# An antibody Fv against a putative small secreted protein from Abyssicoccus albus

## The starting interface

The starting design is an antibody Fv that lies across helical and strand surfaces of a putative small secreted protein from Abyssicoccus albus. All structures and effects here are computed by a model, and no binding was measured.

Target sequence: MNKKWIIIGSTVLASLLLTRSVATFIDQEQNELHAFKALKKVKAEFSEYTDAYIIYKTEKESHLGVTQKIYTGEISTDSKRYLFKVNATTLEIISITEQ

Starting design: VH: QVQLQQSGPGLVKPSGTLSLTCAVSGASINNFYLYSWVRQSPGRGLEWIGGIYADGSASYSPSLKSRVTMSVDQPKNQFSLHLTSVTAADTAVYYCARKLFSNHYWGQGTLVTVSS VL: DIQLTQSPSSLSVSVGDRVTITCRASQAIYKGLAWYQQKPGKAPKLLLYAADSLQSGVPSRFSGSGSGTDFTLTISSLQPEDFATYYCQHEGDPGFFGGGTKVEIK

The two are predicted to dock like this:
């Protein structure tokens, strides 16, 4: 009884792991596309730039006791550099600050 | 599974044009990914040549900008590199790549020799 | 344009050694730097991104540090499979590479 049940359980577990791996791959690509959309929104605030990048790993930032996930990156124009922060949930630009 | 397959001649005469094509399978070319070319010669290490988006927006290395163009052929699901006025200094292994952050796919590499 | 100066150009080391490779940017780039490993005849493999974030599937003996202009890749205890050439790259557009560091067996 237990050997048959264990074999069935192992098969279900293997199927769940395969499904989870496919779902994880799809979620990872969607997360990276999300970061790209954030960068695109910031780029739209500049008519010209010489360098632009985003750190696609989110950081946590606390404000008024609320923790937010943010993207951070930089845009450069000529001799000026700007650090930007974007709310990773809403994709709203939090700040663009000259460095 | 996304694959990048390179094609093009491995031998080019001096002052000629180096032309390489990268065919994408397993996914369509779209405007979220950067389609890029990198080369490597014994004396230079990895050298970024340039990158292009599906809409034709391109950036090129300043040292090659006067001689390089890139293009995307969306119907054929391919992107291409052209480098004019080649010399022996352009002898290298050329790689194509599709990149979005950590999502990287690379071609197999093509040795191009510039020789009479 | 952001130039990257990588040092040393080569290292002769033994298995188990601690390896440190540096990359200097011509201007501050915050954490916009990636590290790659390349073995002969193969395309480069991403090791670290955002200066210090480990790519999935990369062993924990690899680590990175830096923010601004000075960046470091560290291998805490070199393994036989780690003999390769290592490159830094700016994670921007254009994304220039450093000159590379060849890690060879002593």
């Amino acid at each position: 009884m237990n050997k048959k049940w264990i074999i069935i359980g192992s098969t279900v577990l293997a199927s769940l792991l395969l499904t989870r791996s496919v779902a994880t791959f799809i979620d990872q690509e969607q997360n990276e596309l999300h970061a790209f959309k954030a960068l695109k929104k910031v780029k739209a605030e500049f008519s010209e730039y010489t360098d632009a990048y985003i750190i696609y790993k989110t950081e946590k930032e606390s404000h008024l006791g609320v923790t937010q996930k943010i993207y951070t990156g930089e845009i450069s124009t000529d001799s000026k550099r700007y650090l930007f922060k974007v709310n990773a949930t809403t994709l709203e630009i939090i700040s663009i600050t000259e460095q | 599974q996304v694959q990048l397959q390179q094609s093009g001649p491995g031998l080019v005469k001096p002052s000629g044009t180096l032309s390489l094509t990268c065919a994408v399978s397993g996914a369509s070319i779209n405007n979220f990914y950067l389609y890029s070319w990198v080369r490597q010669s014994p004396g230079r290490g990895l050298e970024w040549i340039g990158g292009i988006y599906a809409d034709g927006s391109a950036s090129y290395s300043p040292s090659l900008k006067s001689r390089v163009t890139m293009s995307v052929d969306q119907p054929k699901n391919q992107f291409s590199l052209h480098l004019t006025s080649v010399t022996a200094a352009d002898t290298a292994v050329y790689y194509c790549a599709r990149k979005l952050f950590s999502n990287h796919y690379w071609g197999q590499g093509t040795l191009v020799t510039v020789s009479s | 344009d952001i130039q990257l100066t990588q040092s040393p150009s080569s290292l002769s080391v033994s298995v188990g050694d601690r390896v440190t490779i540096t990359c200097r940017a011509s201007q501050a780039i915050y954490k916009g730097l990636a590290w790659y490993q390349q073995k002969p005849g193969k395309a480069p493999k991403l090791l670290l991104y955002a200066a210090d974030s480990l790519q999935s599937g990369v062993p924990s003996r690899f680590s990175g540090s830096g923010s601004g202009t000075d960046f470091t890749l560290t291998i805490s205890s070199l393994q036989p499979e780690d003999f390769a050439t290592y490159y830094c790259q700016h994670e921007g557009d254009p994304g220039f590479f450093g000159g590379g560091t060849k890690v060879e067996i002593k």

Residues are numbered sequentially along each chain, not by an antibody scheme.

The heavy chain covers a target helix. Heavy-chain F32, Y53, L100 and F101 gather around target F36, while heavy-chain Y33 and S102 hydrogen-bond to target E29 and E32, respectively. The light chain covers the strands and an adjoining loop, touching target D51, Y53, I55 and Y56.

Each mutant is compared with the reference, the best design up to that point, which is initially the starting design.

## The target loop and its surroundings

Light-chain Y to F at position 49 leaves predicted affinity about unchanged. This framework residue rests against target Y56 with either ring, so its hydroxyl appears dispensable. Heavy-chain S102 gains hydrogen bonds to target Q28 and E32, without evident benefit.

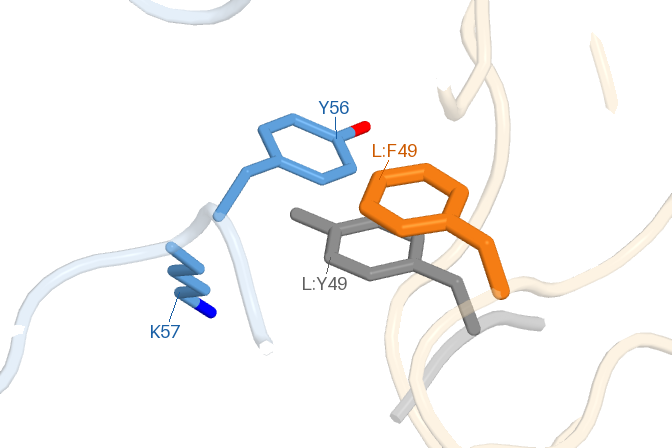
Light-chain Y to F at position 49 beside target Y56 and K57, with the old side chain gray, the new one orange and target residues blue. Each close-up shows one of several predicted models, with close polar atoms joined by dashes; the discussion ignores those that don't recur across predictions.

With light-chain K to S at position 31 and H to R at position 90, the mutant is less likely to bind, by the model. K31 only grazes target Y53 and I55, whereas H90, in CDR-L3, hydrogen-bonds to target D51 and lies against Y53. Arginine could complement aspartate, but may be too long here. The model cannot place this mutant reliably, and either mutation could be responsible.

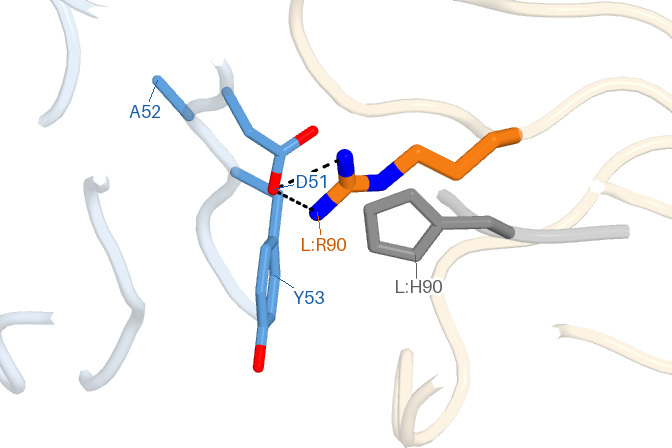
Light-chain H to R at position 90, with target D51, A52 and Y53.

Light-chain Y to W at position 30, together with Y to F at position 49, has a neutral predicted effect. W30, in CDR-L1, keeps contact with target I55 and T72 and reaches L83, but gives up E74 and the backbone hydrogen bond to target Y53. F49 touches target Y56 and K57. The larger ring at position 30 seems to trade contacts without improving the fit.

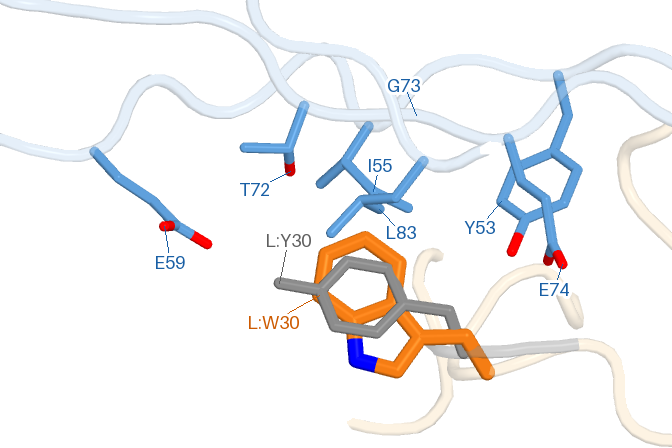
Light-chain Y to W at position 30, with target Y53, I55, T72, E74 and L83.

Heavy-chain S to D at position 102 plus light-chain S to R at position 53 gives a large predicted loss. S102 hydrogen-bonds to target E32, so aspartate would set one negative charge against another. Likewise, R53 would bring positive charge near target K57. Either repulsion is plausible, but the mutant's placement is too uncertain to confirm them.

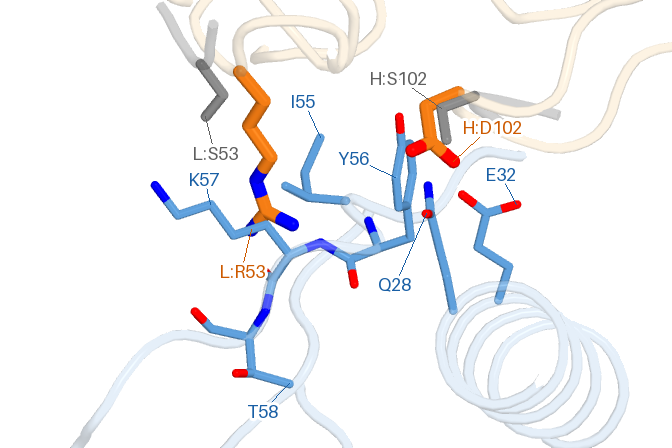
Heavy-chain S to D at position 102 and light-chain S to R at position 53, overlaid on the reference pose near target E32, Y56 and K57.

## The light chain on the target strands

For light-chain I to S at position 29 and Y to K at position 30, predicted affinity falls. K30 retains the backbone hydrogen bond to target Y53 and forms a salt bridge with target E59, but loses the ring's contacts with I55, T72 and E74. S29 loses its own backbone bond to target Y53. The new charge pair apparently cannot make up for these losses.

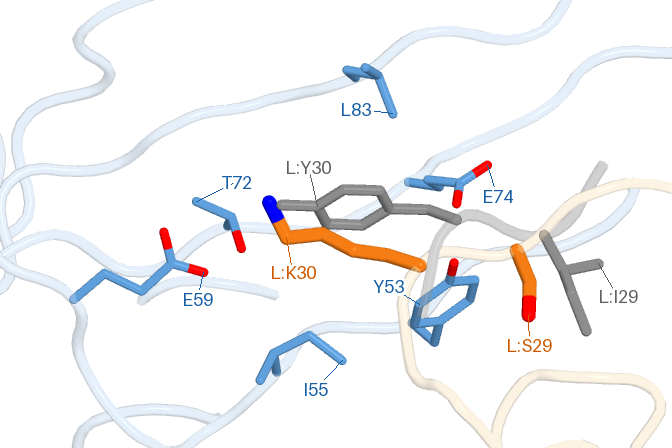
Light-chain I to S at position 29 and Y to K at position 30, with target Y53, I55, E59 and E74.

The mutant with light-chain G to F at position 32 and S to N at position 53 scores far below the reference in the model. G32 sits at the edge of target Y53 and I55, where a ring may have no room. No dependable complex emerges, so this is an inference, and N53 may contribute.

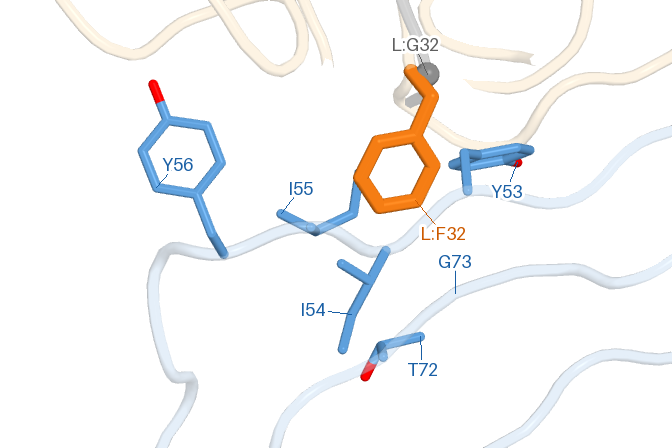
Light-chain G to F at position 32, overlaid on the reference pose near target Y53, I55 and Y56.

Light-chain I to K at position 29 makes little predicted difference. The lysine forms salt bridges with target D51 and E74, but the position's backbone bond to target Y53 disappears, and light-chain H90 no longer packs against target D51 and Y53. These changes may roughly cancel, particularly as exposed salt bridges compete with water.

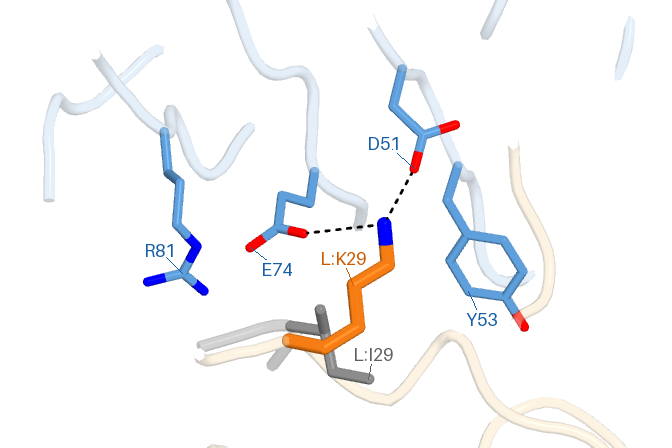
Light-chain I to K at position 29, with target D51, Y53, E74 and R81.

The predicted effect of light-chain H to V at position 90 is negative. Valine can neither hydrogen-bond to target D51 through its side chain nor offer a flat ring to target Y53. The mutant's position is uncertain, but this single mutation shows that the model prefers histidine, probably for those properties.

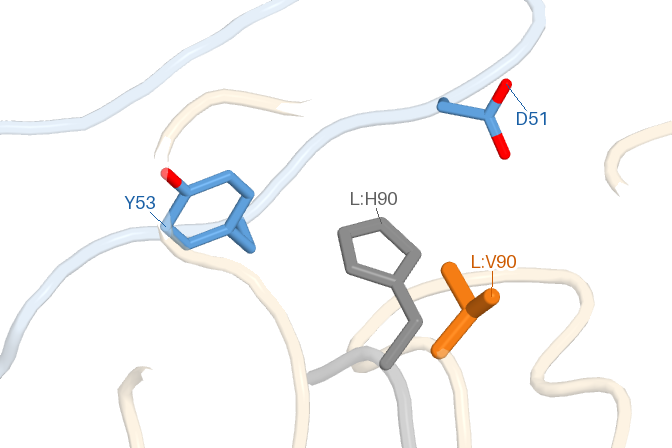
Light-chain H to V at position 90, with target D51 and Y53.

## Around target F36, I55 and Y56

Heavy-chain F to Y at position 101 scores about level with the reference in the model. Both CDR-H3 rings nestle among target E32, A35, F36, I54 and Y56. Tyrosine adds a hydrogen bond to the backbone of target F36, which may only repay the cost of taking its hydroxyl out of water.

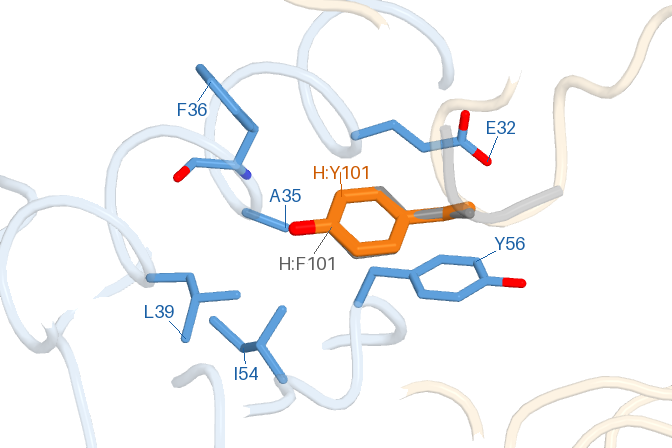
Heavy-chain F to Y at position 101, with target E32, A35, F36, I54 and Y56.

Heavy-chain N to D at position 31, combined with light-chain Y to A at position 49, gives a large predicted gain. D31 only brushes target F36, as N31 does, and A49 still touches target Y56. Heavy-chain S102 gains a hydrogen bond to target Q28, and the backbone of heavy-chain N103 gains one to target E32. Removing the ring may let CDR-H3 settle closer, but neither mutation is tested alone and the contacts do not fully explain the size of the effect. This mutant becomes the reference.

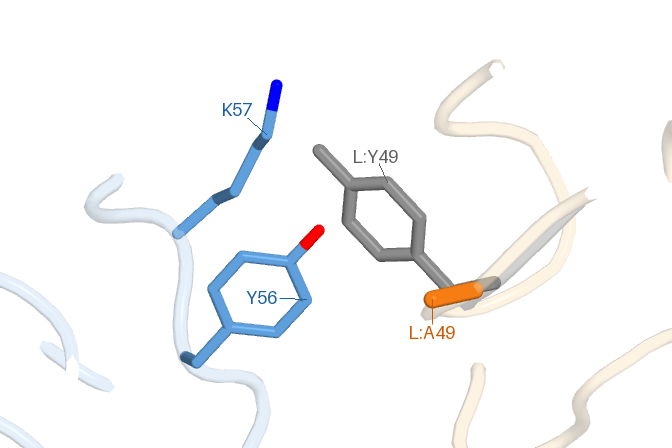
Light-chain Y to A at position 49, with target Y56 and K57.

With light-chain Y to I at position 30, predicted affinity rises. The tyrosine's hydrogen bonds to target Y53 and E59 give way to isoleucine packing against target Y53, I55 and G73, and light-chain Q27 now reaches target R81. A compact, branched hydrophobic group seems to fit this patch better than a broad ring. The mutation is carried forward in the new reference.

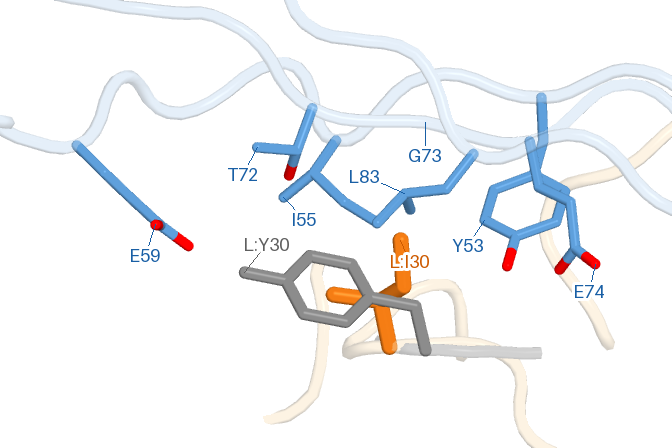
Light-chain Y to I at position 30, with target Y53, I55, E59, T72 and G73.

## The target helix and the interface edges

Heavy-chain L to F at position 100 makes the design less likely to bind, by the model. The ring adds target L33 to leucine's contacts with E32 and F36. However, heavy-chain Y33 loses its hydrogen bond to target E29, and heavy-chain Y53 leaves target F36. The extra bulk probably displaces these neighbours.

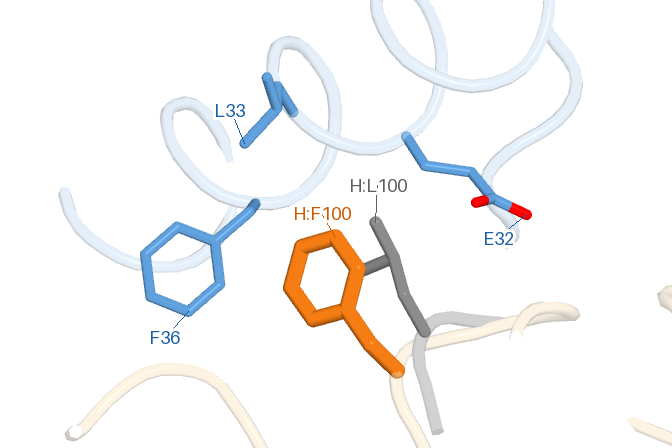
Heavy-chain L to F at position 100, with target E32, L33 and F36.

Heavy-chain L to Y at position 100 with light-chain S to Q at position 53 sharply lowers predicted affinity. Y100 hydrogen-bonds to the backbone of target E32, and Q53 lies against target Y56 and K57. Yet heavy-chain Y33 again loses its bond to target E29, and the heavy-chain S102 backbone loses its bond to target E32. This fits crowding by a ring at position 100, although Q53 may share responsibility.

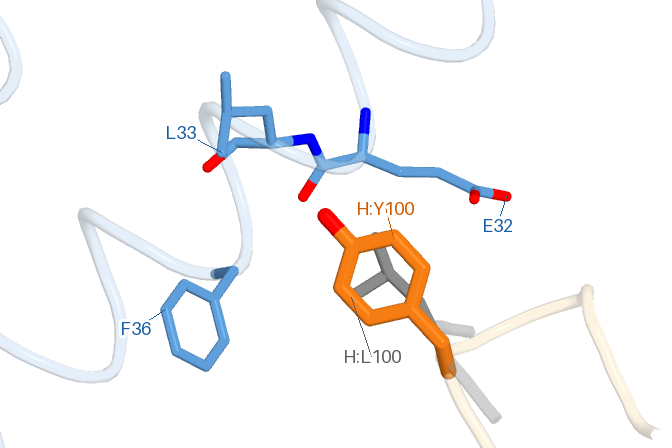
Heavy-chain L to Y at position 100, with target E32, L33 and F36.

Heavy-chain F to L at position 32 and light-chain A to I at position 28 together give a predicted loss. L32, in CDR-H1, keeps target L33 but not F36. I28 lacks alanine's backbone hydrogen bond to target R81, and nearby light-chain Q27, I30 and K31 lose some contacts while others form. CDR-L1 seems to shift, though the two effects cannot be separated.

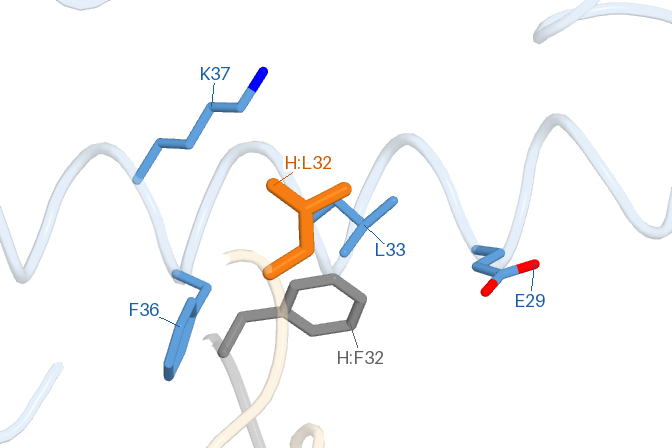
Heavy-chain F to L at position 32, with target E29, L33, F36 and K37.

For heavy-chain F to N at position 32 with light-chain P to S at position 94, the predicted effect is positive. N32 also keeps only target L33. Where proline hardly meets the target, S94 hydrogen-bonds to the target T50 backbone and, through its own backbone, to target D51. Light-chain D93 gains a salt bridge with target K43 and a backbone pairing with target A52. Replacing proline frees a backbone NH and may let CDR-L3 align with the strand, although S94 is not tested alone. Both mutations pass into the new reference.

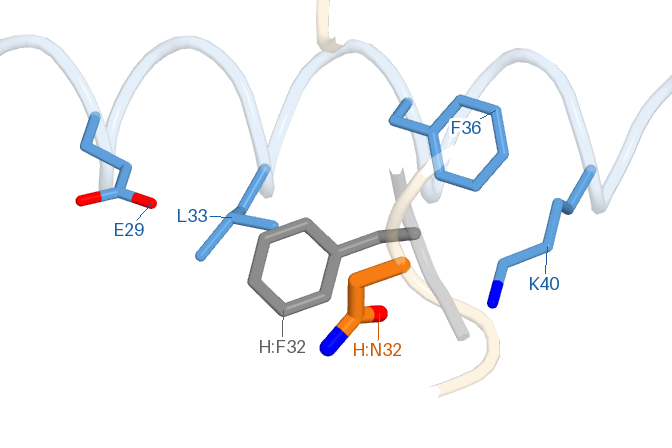
Heavy-chain F to N at position 32, with target E29, L33, F36 and K40.

Heavy-chain N to M at position 32 produces no clear predicted change. Methionine extends the contact from target L33 to F36 and K37, and heavy-chain D31 forms a salt bridge with target K40. Extra contact at this edge apparently adds little, and asparagine stays.

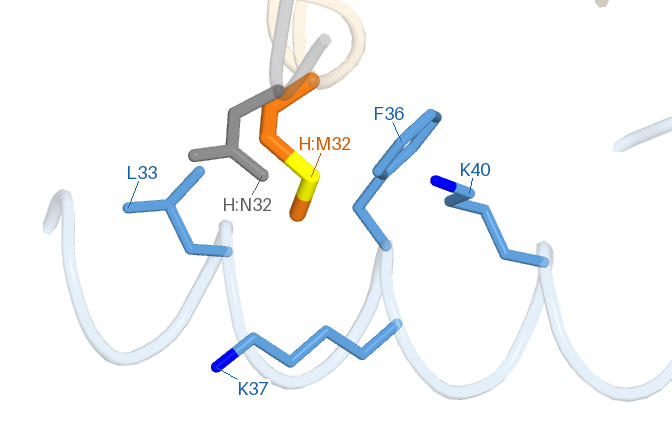
Heavy-chain N to M at position 32, with target L33, F36, K37 and K40.

With heavy-chain L to V at position 100 and F to E at position 101, the model finds binding far less likely. V100 makes no lasting contact, E101 keeps only target Y56, and heavy-chain S102 loses its hydrogen bonds to target E32. Valine is probably too short, while glutamate brings negative charge to a largely hydrophobic site beside target E32. Their separate shares are unknown.

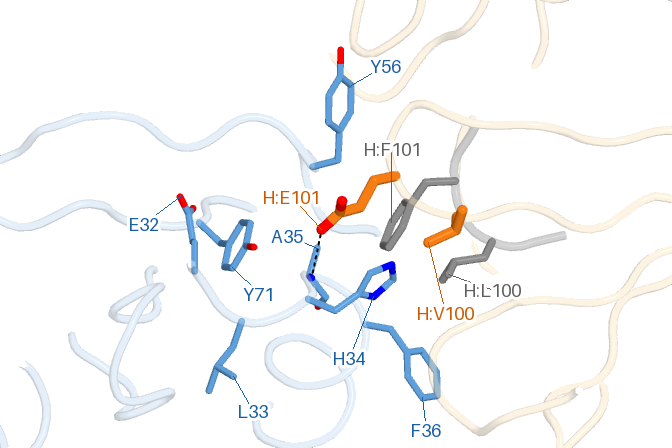
Heavy-chain L to V at position 100 and F to E at position 101, with target E32, L33, A35, F36 and Y56.

Heavy-chain Y to F at position 105 leaves predicted affinity essentially where it is. Tyrosine only skims target F25, and phenylalanine has no consistent contact, so the position appears peripheral.

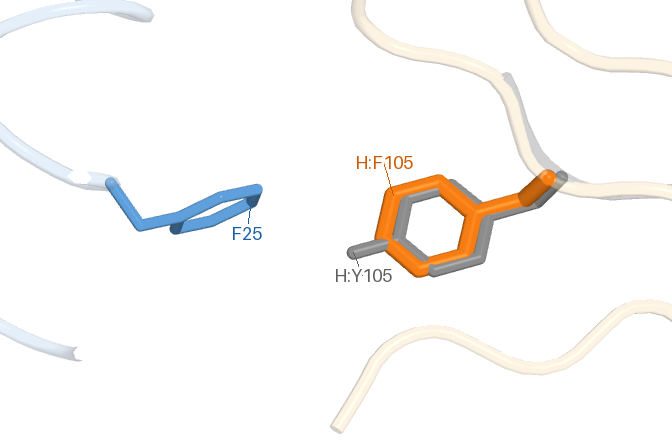
Heavy-chain Y to F at position 105, with target F25.

## The final interface

The best design carries heavy-chain D31 and N32 and light-chain I30, A49 and S94. In the model, it scores far above the starting design and has a confidently placed interface.

Final design: VH: QVQLQQSGPGLVKPSGTLSLTCAVSGASINDNYLYSWVRQSPGRGLEWIGGIYADGSASYSPSLKSRVTMSVDQPKNQFSLHLTSVTAADTAVYYCARKLFSNHYWGQGTLVTVSS VL: DIQLTQSPSSLSVSVGDRVTITCRASQAIIKGLAWYQQKPGKAPKLLLAAADSLQSGVPSRFSGSGSGTDFTLTISSLQPEDFATYYCQHEGDSGFFGGGTKVEIK

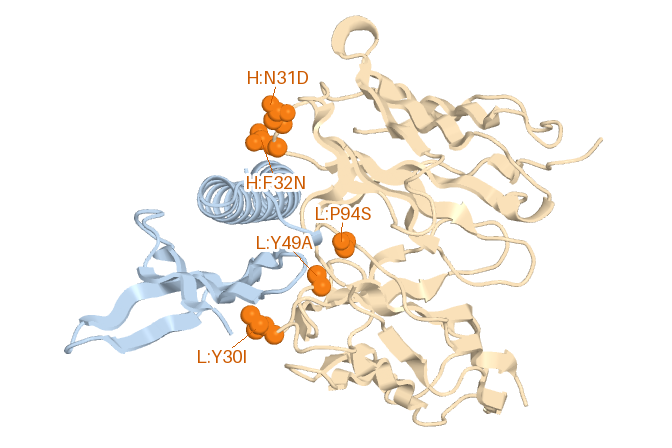
The whole final complex, with the target pale blue, the binder pale orange and side chains that differ from the start as orange spheres.

On the target helix, the predictions favor a medium-sized aliphatic residue at heavy-chain 100 and an aromatic ring at heavy-chain 101, both against target F36. Neutral hydrogen-bond donors, heavy-chain Y33 and S102, meet target E29 and E32.

On the strands, they favor a branched hydrophobic residue at light-chain 30, against target Y53 and I55, and histidine at light-chain 90, beside target D51. Light-chain D93 and S94 pair with target T50 to A52, and alanine at light-chain 49 suits target Y56, although the support for S94 and A49 comes from double mutants.

The predictions disfavor rings at heavy-chain 100 and valine at light-chain 90. Double mutants also caution against acidic residues at heavy-chain 101 or 102, lysine at light-chain 30, and larger side chains at light-chain 32 or 53. Overall, the model favors side chains that fit without displacing their neighbours, and an added salt bridge alone brings no predicted gain.